Improving a minibinder against KstR

The starting design was an 81-residue helical minibinder that lay against its target, the HTH-type transcriptional repressor KstR from Alphaproteobacteria, using its second and third helices. All structures here were computed, and every statement about binding is a prediction drawn from those models, not a measurement.

Target sequence: MVNTEMNKVHFCAEDDIGMQMKTEGTNDRRQQALSAKSAETRQRILAAADDLMSETGIEAVQIRSVASRAGCSIGSVYKHFKDNDALIVAVNVLTLESLKAAMANVAKGVEEPIERLKALSHAYRHFAEDNTKAWQGLFSHHLPDGQGIPEEHLGLNVALLELIAGTLREINPHLSHEVLAARTRTCFAAIHGLVTISLEGRFVAVDDQSLASEMDFMVDRLSVAP

Starting design: SAEAAIARMRELLEIASDEDTPPEVFQRASKEAQQVYQLFMLLAKSSGTPPSLVEEMKRLYREFLPLSEEFMERERRRRRR

Here is the predicted structure of the unmutated complex.
């Protein structure tokens, strides 16, 4: 999803409103322009962090490096992102949004639910192959123990799992809620494992020419009612 | 159940709000809060969970986030000793 367009900041908001009096209306427009400018600066910083993640990987997403890439001061980055972890979480939200879009778009128009689950699995594989560094960032980042994950990030995690869960419910409509939740996580873990081992090139990996058919075989087996 | 998950999240908030909670206990509560939230939300649509309970779970997790920030600040100060 990366938005180099989001680095192209617009200043139209600086003119947009007045306040209760003409002189005070000018002050309101100034305050809105400053808020819009701050939001535009945050987006430029985030875009720089996203570029670094995609080009180099999670180790490059650091306050100093992002400030340099964004063309702003380290202090400016700290104004919007308290530490490296906050930057990485924000980048991971962008990555999750892109992954969700890719998987949801593939699922549209696939009426048969087992075929839809296969399509979802291949969308995940292709995303990881095409966006390897950003995708690895999702799973290599660990917040310090005790730090909460932003609600937006958790919501995207849920949305991704819901694509699988909704499809499994169509395949096996009588699963209890508990089994559905467990099966959804199992299905994701199996897809993720095949993709991860394949991208790492481990000797146990399914060879590249067989990966697509073995993912389909796996999905077929995971689709059988318990 | 949805109600049980809400009740559990409230217990976790009580643990997280207590400044005397040991760091290790806070860390486990934070991890569990994330897990409870995600499972609740994953099942909400399929279980027909009332929208009021969905909004309550969101509100409870939002209350947890500032407590997590305060904890992290205390931990950074402790490690600087």
């Amino acid at each position: 999803m990366v938005n180099t367009e989001m680095n192209k900041v617009h200043f139209c908001a600086e003119d947009d409103i007045g306040m209760q009096m003409k002189t005070e209306g000018t002050n309101d427009r100034r305050q809105q322009a400053l808020s819009a400018k701050s939001a535009e600066t945050r987006q430029r910083i985030l875009a720089a962090a996203d570029d670094l993640m995609s080009e180099t990987g999670i180790e490059a997403v650091q306050i100093r490096s992002v400030a340099s890439r964004a063309g702003c001061s380290i202090g400016s980055v700290y104004k919007h992102f308290k530490d490296n972890d906050a930057l990485i979480v924000a980048v991971n939200v962008l990555t999750l949004e892109s992954l969700k879009a890719a998987m949801a778009n593939v699922a549209k128009g696939v009426e048969e639910p087992i075929e839809r689950l296969k399509a979802l699995s291949h969308a995940y594989r292709h995303f990881a192959e095409d966006n390897t560094k950003a995708w690895q960032g999702l799973f290599s980042h660990h917040l310090p123990d005790g730090q909460g994950i932003p609600e937006e990030h958790l919501g995207l995690n849920v949305a991704l799992l819901e694509l699988i869960a909704g499809t499994l419910r169509e395949i096996n409509p009588h699963l209890s809620h508990e089994v559905l939740a467990a099966r959804t996580r199992t299905c994701f873990a199996a897809i993720h494992g095949l993709v991860t081992i394949s991208l790492e090139g481990r000797f146990v990996a399914v060879d590249d020419q067989s990966l697509a058919s073995e993912m389909d075989f796996m999905v077929d087996r995971l689709s059988v009612a318990p | 159940s949805a109600e049980a998950a809400i009740a559990r999240m409230r217990e976790l908030l009580e643990i997280a709000s207590d400044e005397d909670t040991p760091p290790e206990v806070f860390q486990r509560a934070s991890k569990e809060a994330q897990q409870v939230y995600q499972l609740f939300m994953l099942l909400a649509k399929s279980s027909g969970t009332p929208p009021s309970l969905v909004e309550e779970m969101k509100r409870l997790y939002r209350e947890f986030l500032p407590l997590s920030e305060e904890f992290m600040e205390r931990e950074r100060r402790r490690r600087r000793r």

The binder's second helix ran from a target loop, P144 to P150, along the helical surface formed by target L154, V158 and L161, and on to H177 and A181. Its third helix met the same loop and reached target E151 and K82. Each mutant was made from the best design so far, initially this one, and compared with it.

The first mutant combined L to N at position 42 with E to R at position 69, and predicted affinity decreased sharply. Binder L42 had rested against target L161, E162 and A181, while binder E69 had formed a salt bridge with target K82. The mutant could not be placed reliably on the target, so its contacts are unknown. A polar amide in a largely greasy site and a positive charge facing lysine are both plausible liabilities.

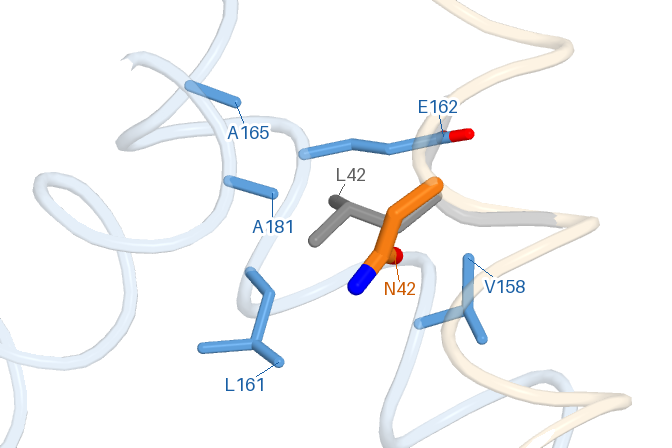
L to N at position 42, overlaid on the earlier pose near target L161, E162 and A181, with the old side chain gray, the new one orange and target residues blue. The close-ups each come from a single predicted structure, whose polar contacts are dashed; the text goes by what most predictions agree on, which may be fewer bonds.

With L to F at position 42 and K to R at position 58, predicted binding was weaker. Binder F42 kept target L161 and A181 and traded E162 for A165 and T184. In the third helix, R58 formed a salt bridge with target E151, which lysine had only grazed. However, binder R62 no longer lay against E151, and L43 lost target A181. The new contacts may simply have displaced useful old ones.

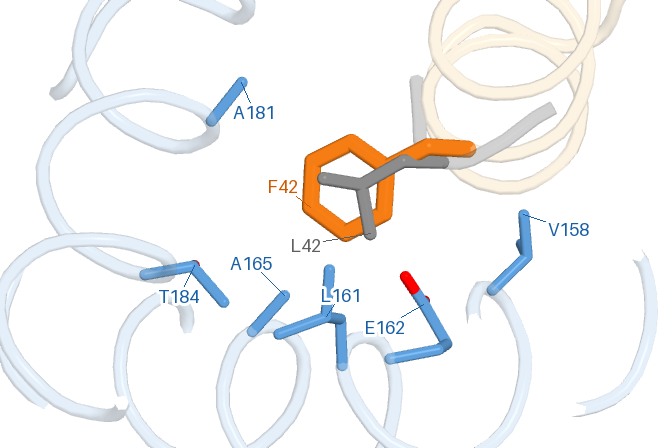
L to F at position 42, with target L161, E162, A165, A181 and T184.

Changing S to N at position 30 and E to D at position 69 increased predicted affinity. In the second helix, N30 stayed against target G146 and hydrogen-bonded to the backbone of Q147, where serine had bonded to that of G146. The shorter D69 exchanged the salt bridge with target K82 for a hydrogen bond to Q147, and binder L65 gained contact with target P150. The changes thus centered on the target loop. This became the best design so far.

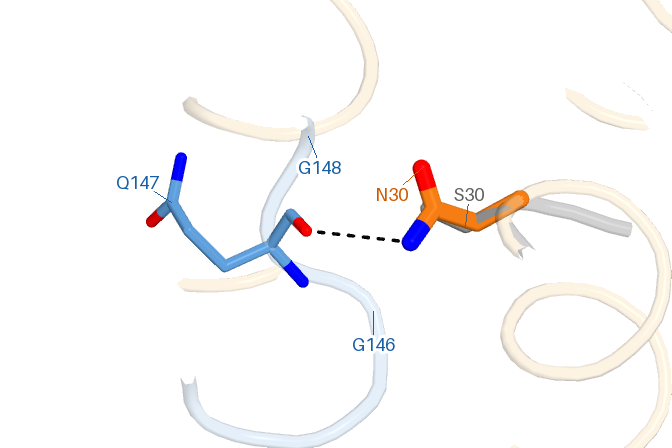
S to N at position 30, beside target G146, Q147 and G148.

A mutant with L to Y at position 65 and S to T at position 68 ranked lower. Binder Y65 hydrogen-bonded to the backbone of target E151 but gave up leucine's packing against G148 and P150. Binder T68 touched target Q147 and G148 without serine's hydrogen bond to the G148 backbone, and D69 lost its bond to Q147. Bulkier side chains may have fitted the loop less closely.

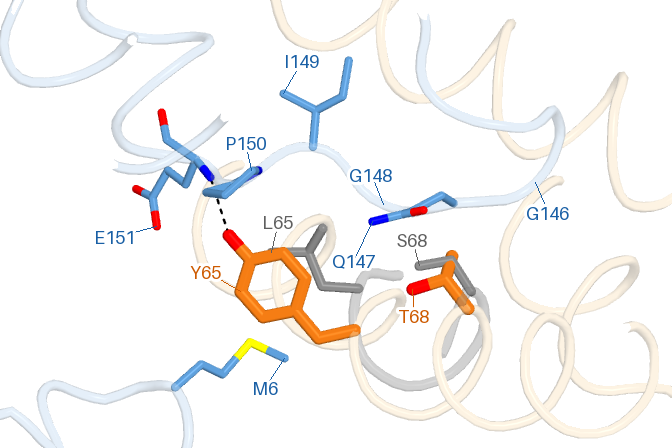
L to Y at position 65 and S to T at position 68, with target G146 through E151.

Reverting N to S at position 30 left predicted affinity essentially unchanged. Serine again bonded to the backbone of target G146 instead of Q147, so either small polar residue appeared to serve. Because this mutant differed from the start only by D69, it suggests that the aspartate supplied most of the earlier gain. The best design so far kept N30.

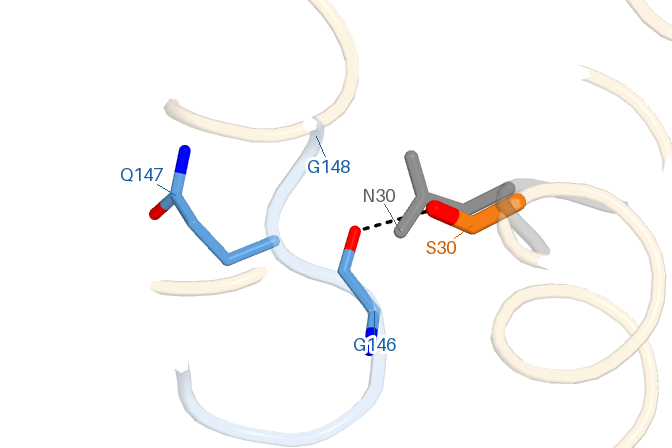
N to S at position 30, next to target G146, Q147 and G148.

Y to F at position 61 was predicted to weaken binding greatly. The ring still lay against target E151 and L154, but without its hydroxyl it could not hydrogen-bond to the backbone of I149. Binder D69 also lost its bond to target Q147, although S68 gained one to the G146 backbone. Since only the hydroxyl was removed, the tyrosine's bond was probably an important anchor on the loop.

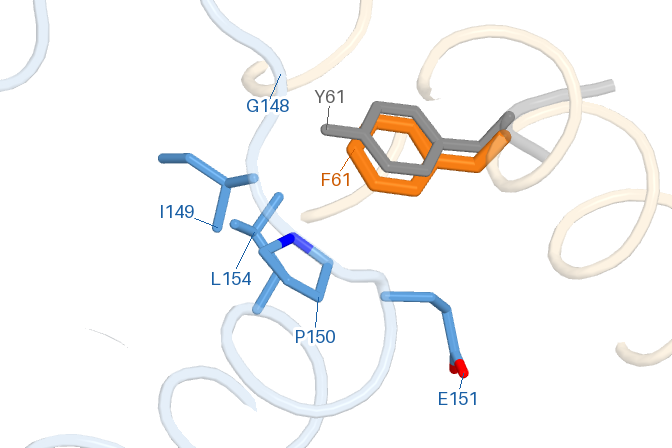
Y to F at position 61, among target I149, P150, E151 and L154.

Predicted binding was also much weaker with N to H at position 30. Histidine touched target G146 but made neither of the backbone hydrogen bonds available to serine and asparagine. Binder Q34 lost target I149, and the bond from binder S68 shifted from the G148 backbone to that of G146. The ring was likely too large or rigid to bond here without disturbing its neighbors.

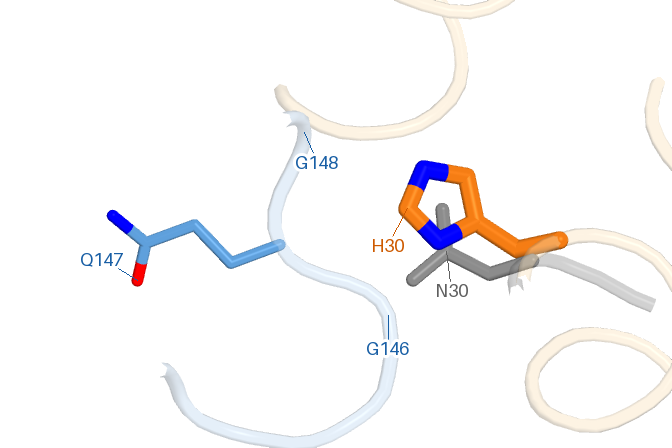
N to H at position 30, with target G146, Q147 and G148.

Together, Q to N at position 38 and L to I at position 43 ranked far lower. In the second helix, glutamine had covered target L154 and V158, whereas the shorter N38 left them and hydrogen-bonded to target R185. Binder I43 touched target H177 as leucine had. Lost packing at position 38 is the more visible explanation, but the branched isoleucine, which favors helices less than leucine, may have contributed.

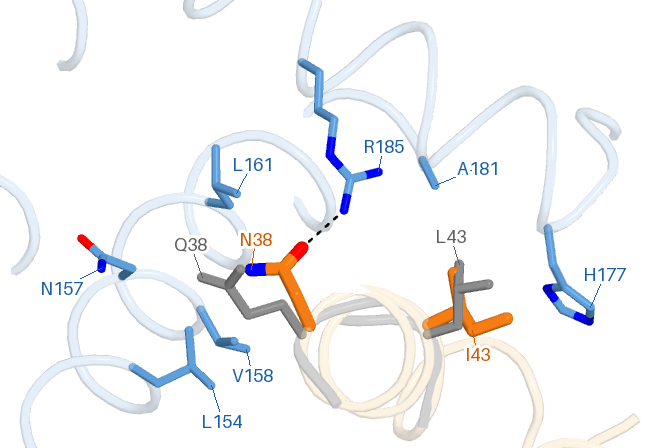
Q to N at position 38 and L to I at position 43, with target L154, V158, H177 and R185.

The mutation F to Y at position 26 was expected to hurt binding. Both rings sat against target G146 from the binder's second helix, and the added hydroxyl found no partner. The contacts did not explain the decline.

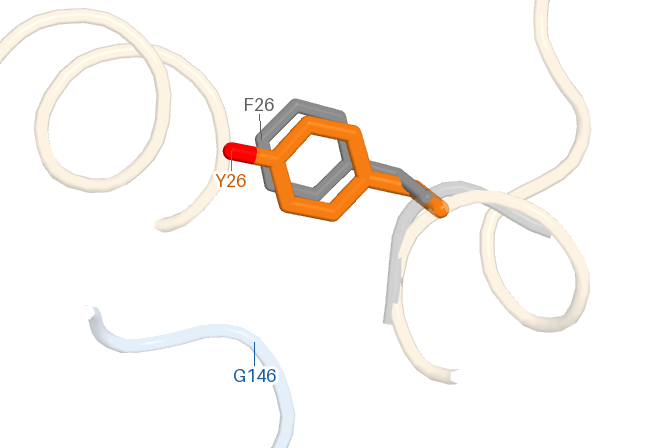
F to Y at position 26, beside target G146.

For Y to K at position 37 with R to Q at position 62, predicted affinity fell steeply. Binder Y37 had hydrogen-bonded to target E151 and leaned on L154, and binder R62 had formed a salt bridge with E151. The model found no dependable arrangement for the mutant. Although lysine could in principle pair with glutamate, losing both the aromatic ring and the arginine may have dismantled this site.

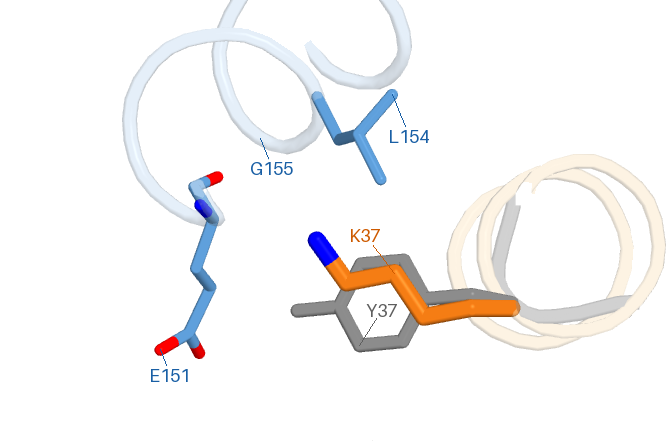
Y to K at position 37, overlaid on the earlier pose near target E151, L154 and G155.

Pairing L to G at position 42 with Y to N at position 61 made predicted binding far weaker. The mutant's position on the target was uncertain. Glycine removed the side chain that had met target L161, E162 and A181, and it tends to destabilize helices. Asparagine was probably too short to replace the tyrosine's bond to the target I149 backbone or its packing on L154.

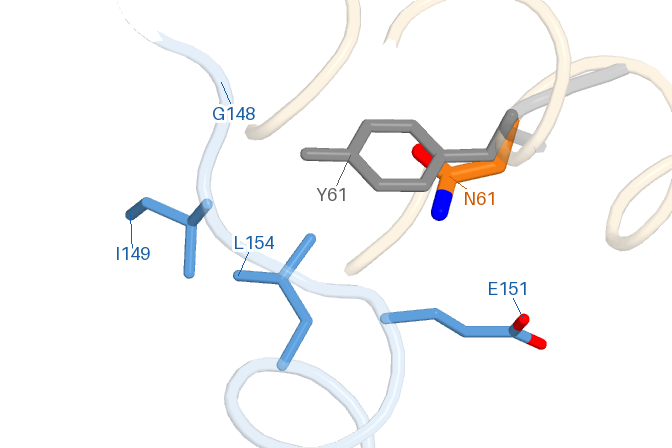
Y to N at position 61, overlaid on the earlier pose near target G148, I149, E151 and L154.

L to R at position 65 produced a large decrease in predicted affinity. Arginine retained target P150 but lost G148, and binder S68 and D69 lost their bonds to target G148 and Q147, with S68 turning to G146. The same two bonds had disappeared in the mutant carrying Y65. A compact nonpolar residue here seemed to let the third helix sit properly against the loop.

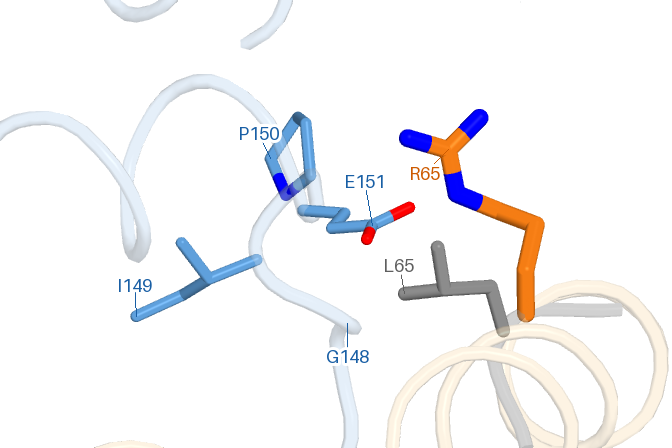
L to R at position 65, with target G148, I149, P150 and E151.

L to K at position 53 made no appreciable difference to predicted binding. Neither residue, in the binder's third helix, made lasting contact with the target, which probably explains why a charge was tolerated. The mutation was not kept.

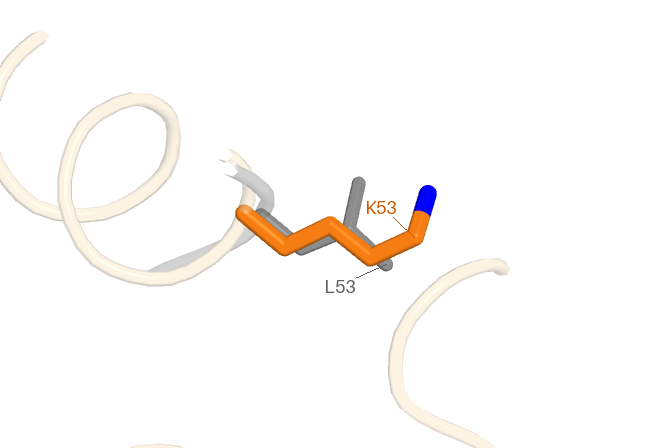
L to K at position 53, with no target residue near enough to be drawn.

The combination of Q to R at position 34 and S to Q at position 68 ranked much lower. Binder Q34 had lain against target I149 and L154, and S68 had bonded to the G148 backbone. No trustworthy complex emerged for the mutant. A charge beside hydrophobic residues, or a longer side chain crowding the loop, could each have been responsible.

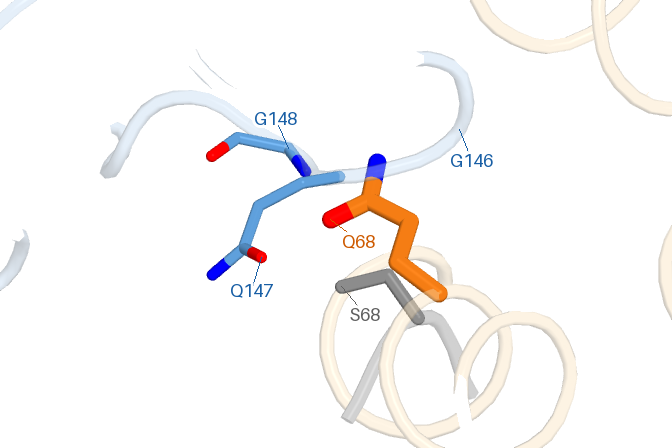
S to Q at position 68, beside target G146, Q147 and G148.

K to A at position 45 was predicted to strengthen binding. Lysine, near the end of the second helix, had only brushed target E162 despite their opposite charges, whereas alanine settled against it. The backbone of binder S46 gained a hydrogen bond to target H177, though S46 lost target R169 and binder L65 lost P150. The small, helix-favoring residue may have allowed a closer approach. This mutant became the best design so far.

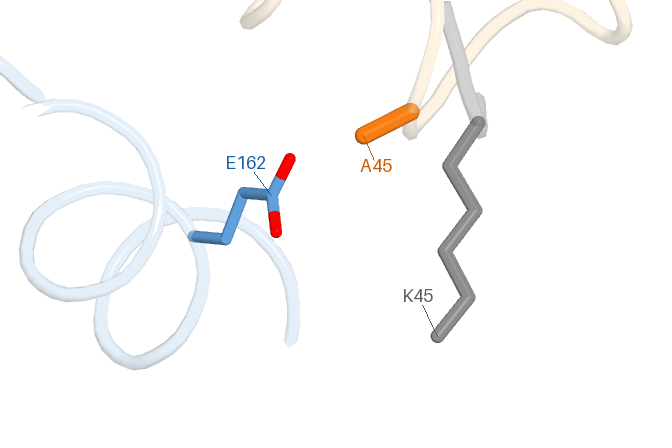
K to A at position 45, next to target E162.

With Q to F at position 38 and M to Q at position 72, predicted affinity stayed about level. Binder F38 spread over target N157, V158, L161 and R185, but lost L154 and the hydrogen bond to N157. In the third helix, Q72 bonded to the target D145 backbone while giving up P144 and G146. The recently gained contacts of binder A45 and S46 vanished as others appeared. Gains and losses may have cancelled, and neither mutation was carried forward.

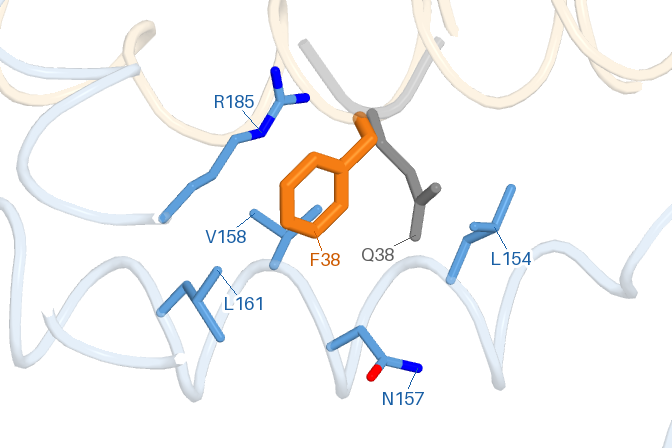
Q to F at position 38, with target L154, N157, V158, L161 and R185.

F to W at position 26 together with Y to D at position 61 was expected to hurt binding severely. This mutant had no well-defined placement. Tryptophan enlarged the ring that had rested on target G146, while aspartate removed the tyrosine's bond to target I149 and brought a negative charge near E151. The large loss with F61 suggests that replacing the tyrosine could have been enough.

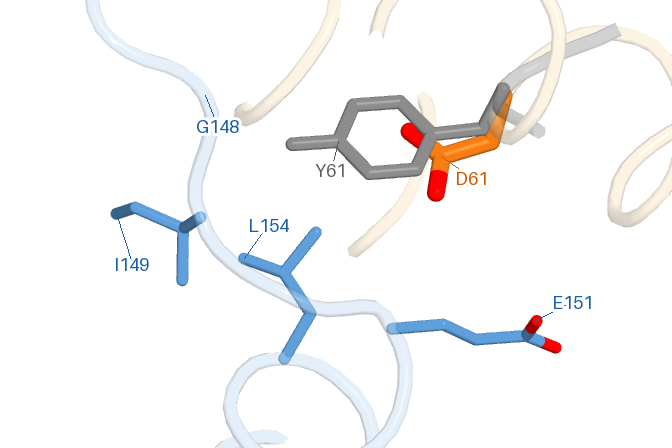
Y to D at position 61, near target G148, I149, E151 and L154.

Predicted affinity increased with M to L at position 41 and M to V at position 72. Binder L41 sat against target V158 as methionine had, and V72 kept target P144 and Q147 while losing G146. The contacts offered no clear reason for the gain. Less flexible hydrophobic side chains may pay a smaller cost on binding, but neither mutation was tested alone. Both were kept.

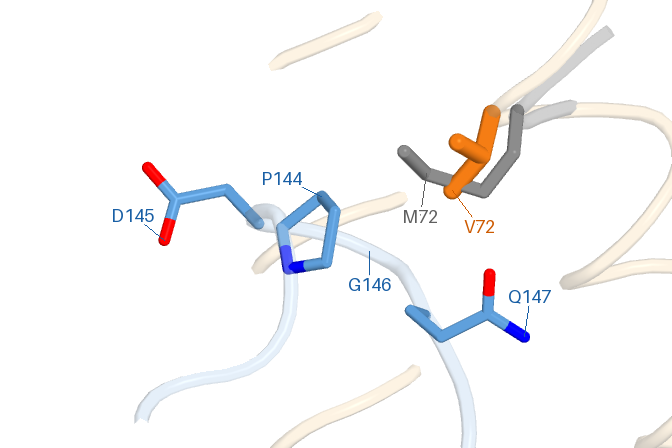
M to V at position 72, with target P144, D145, G146 and Q147.

That mutant was the best design overall, with far stronger predicted binding than the start and a confidently modeled interface. It carried N30, L41, A45, D69 and V72. In its model, binder D69 reached both target K82 and Q147, and binder R76 formed a salt bridge with target D83.

Final design: SAEAAIARMRELLEIASDEDTPPEVFQRANKEAQQVYQLFLLLAASSGTPPSLVEEMKRLYREFLPLSDEFVERERRRRRR

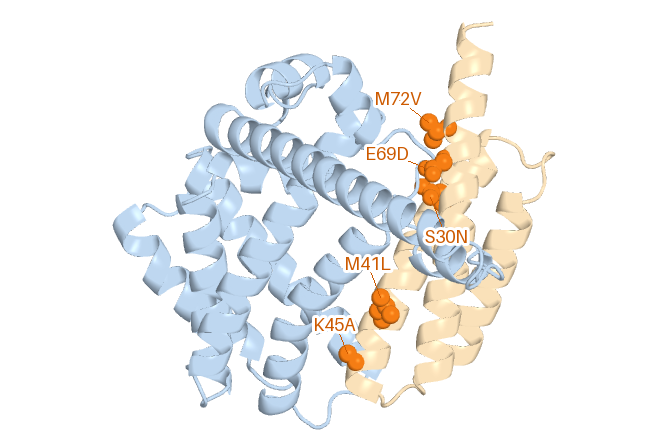
The final complex, with the target pale blue, the binder pale orange and side chains that differ from the start shown as orange spheres.

For this target, the predictions favor a close fit to the P144 to P150 loop, with hydrogen bonds to its backbone. On the binder, that means tyrosine with its hydroxyl at position 61, asparagine or serine at 30, leucine at 65, phenylalanine at 26 and aspartate at 69. They also favor keeping binder S68 against the loop, Y37 and R62 around target E151, and Q34, Q38 and L42 along the target's hydrophobic stretch, although these were only changed in pairs. Alanine suits position 45, and leucine at 41 with valine at 72 was favored as a pair. The predictions argue against bulkier or charged replacements that crowd the loop, against stripping away hydrophobic packing, and against assuming that a new salt bridge or hydrogen bond will repay the contacts it displaces.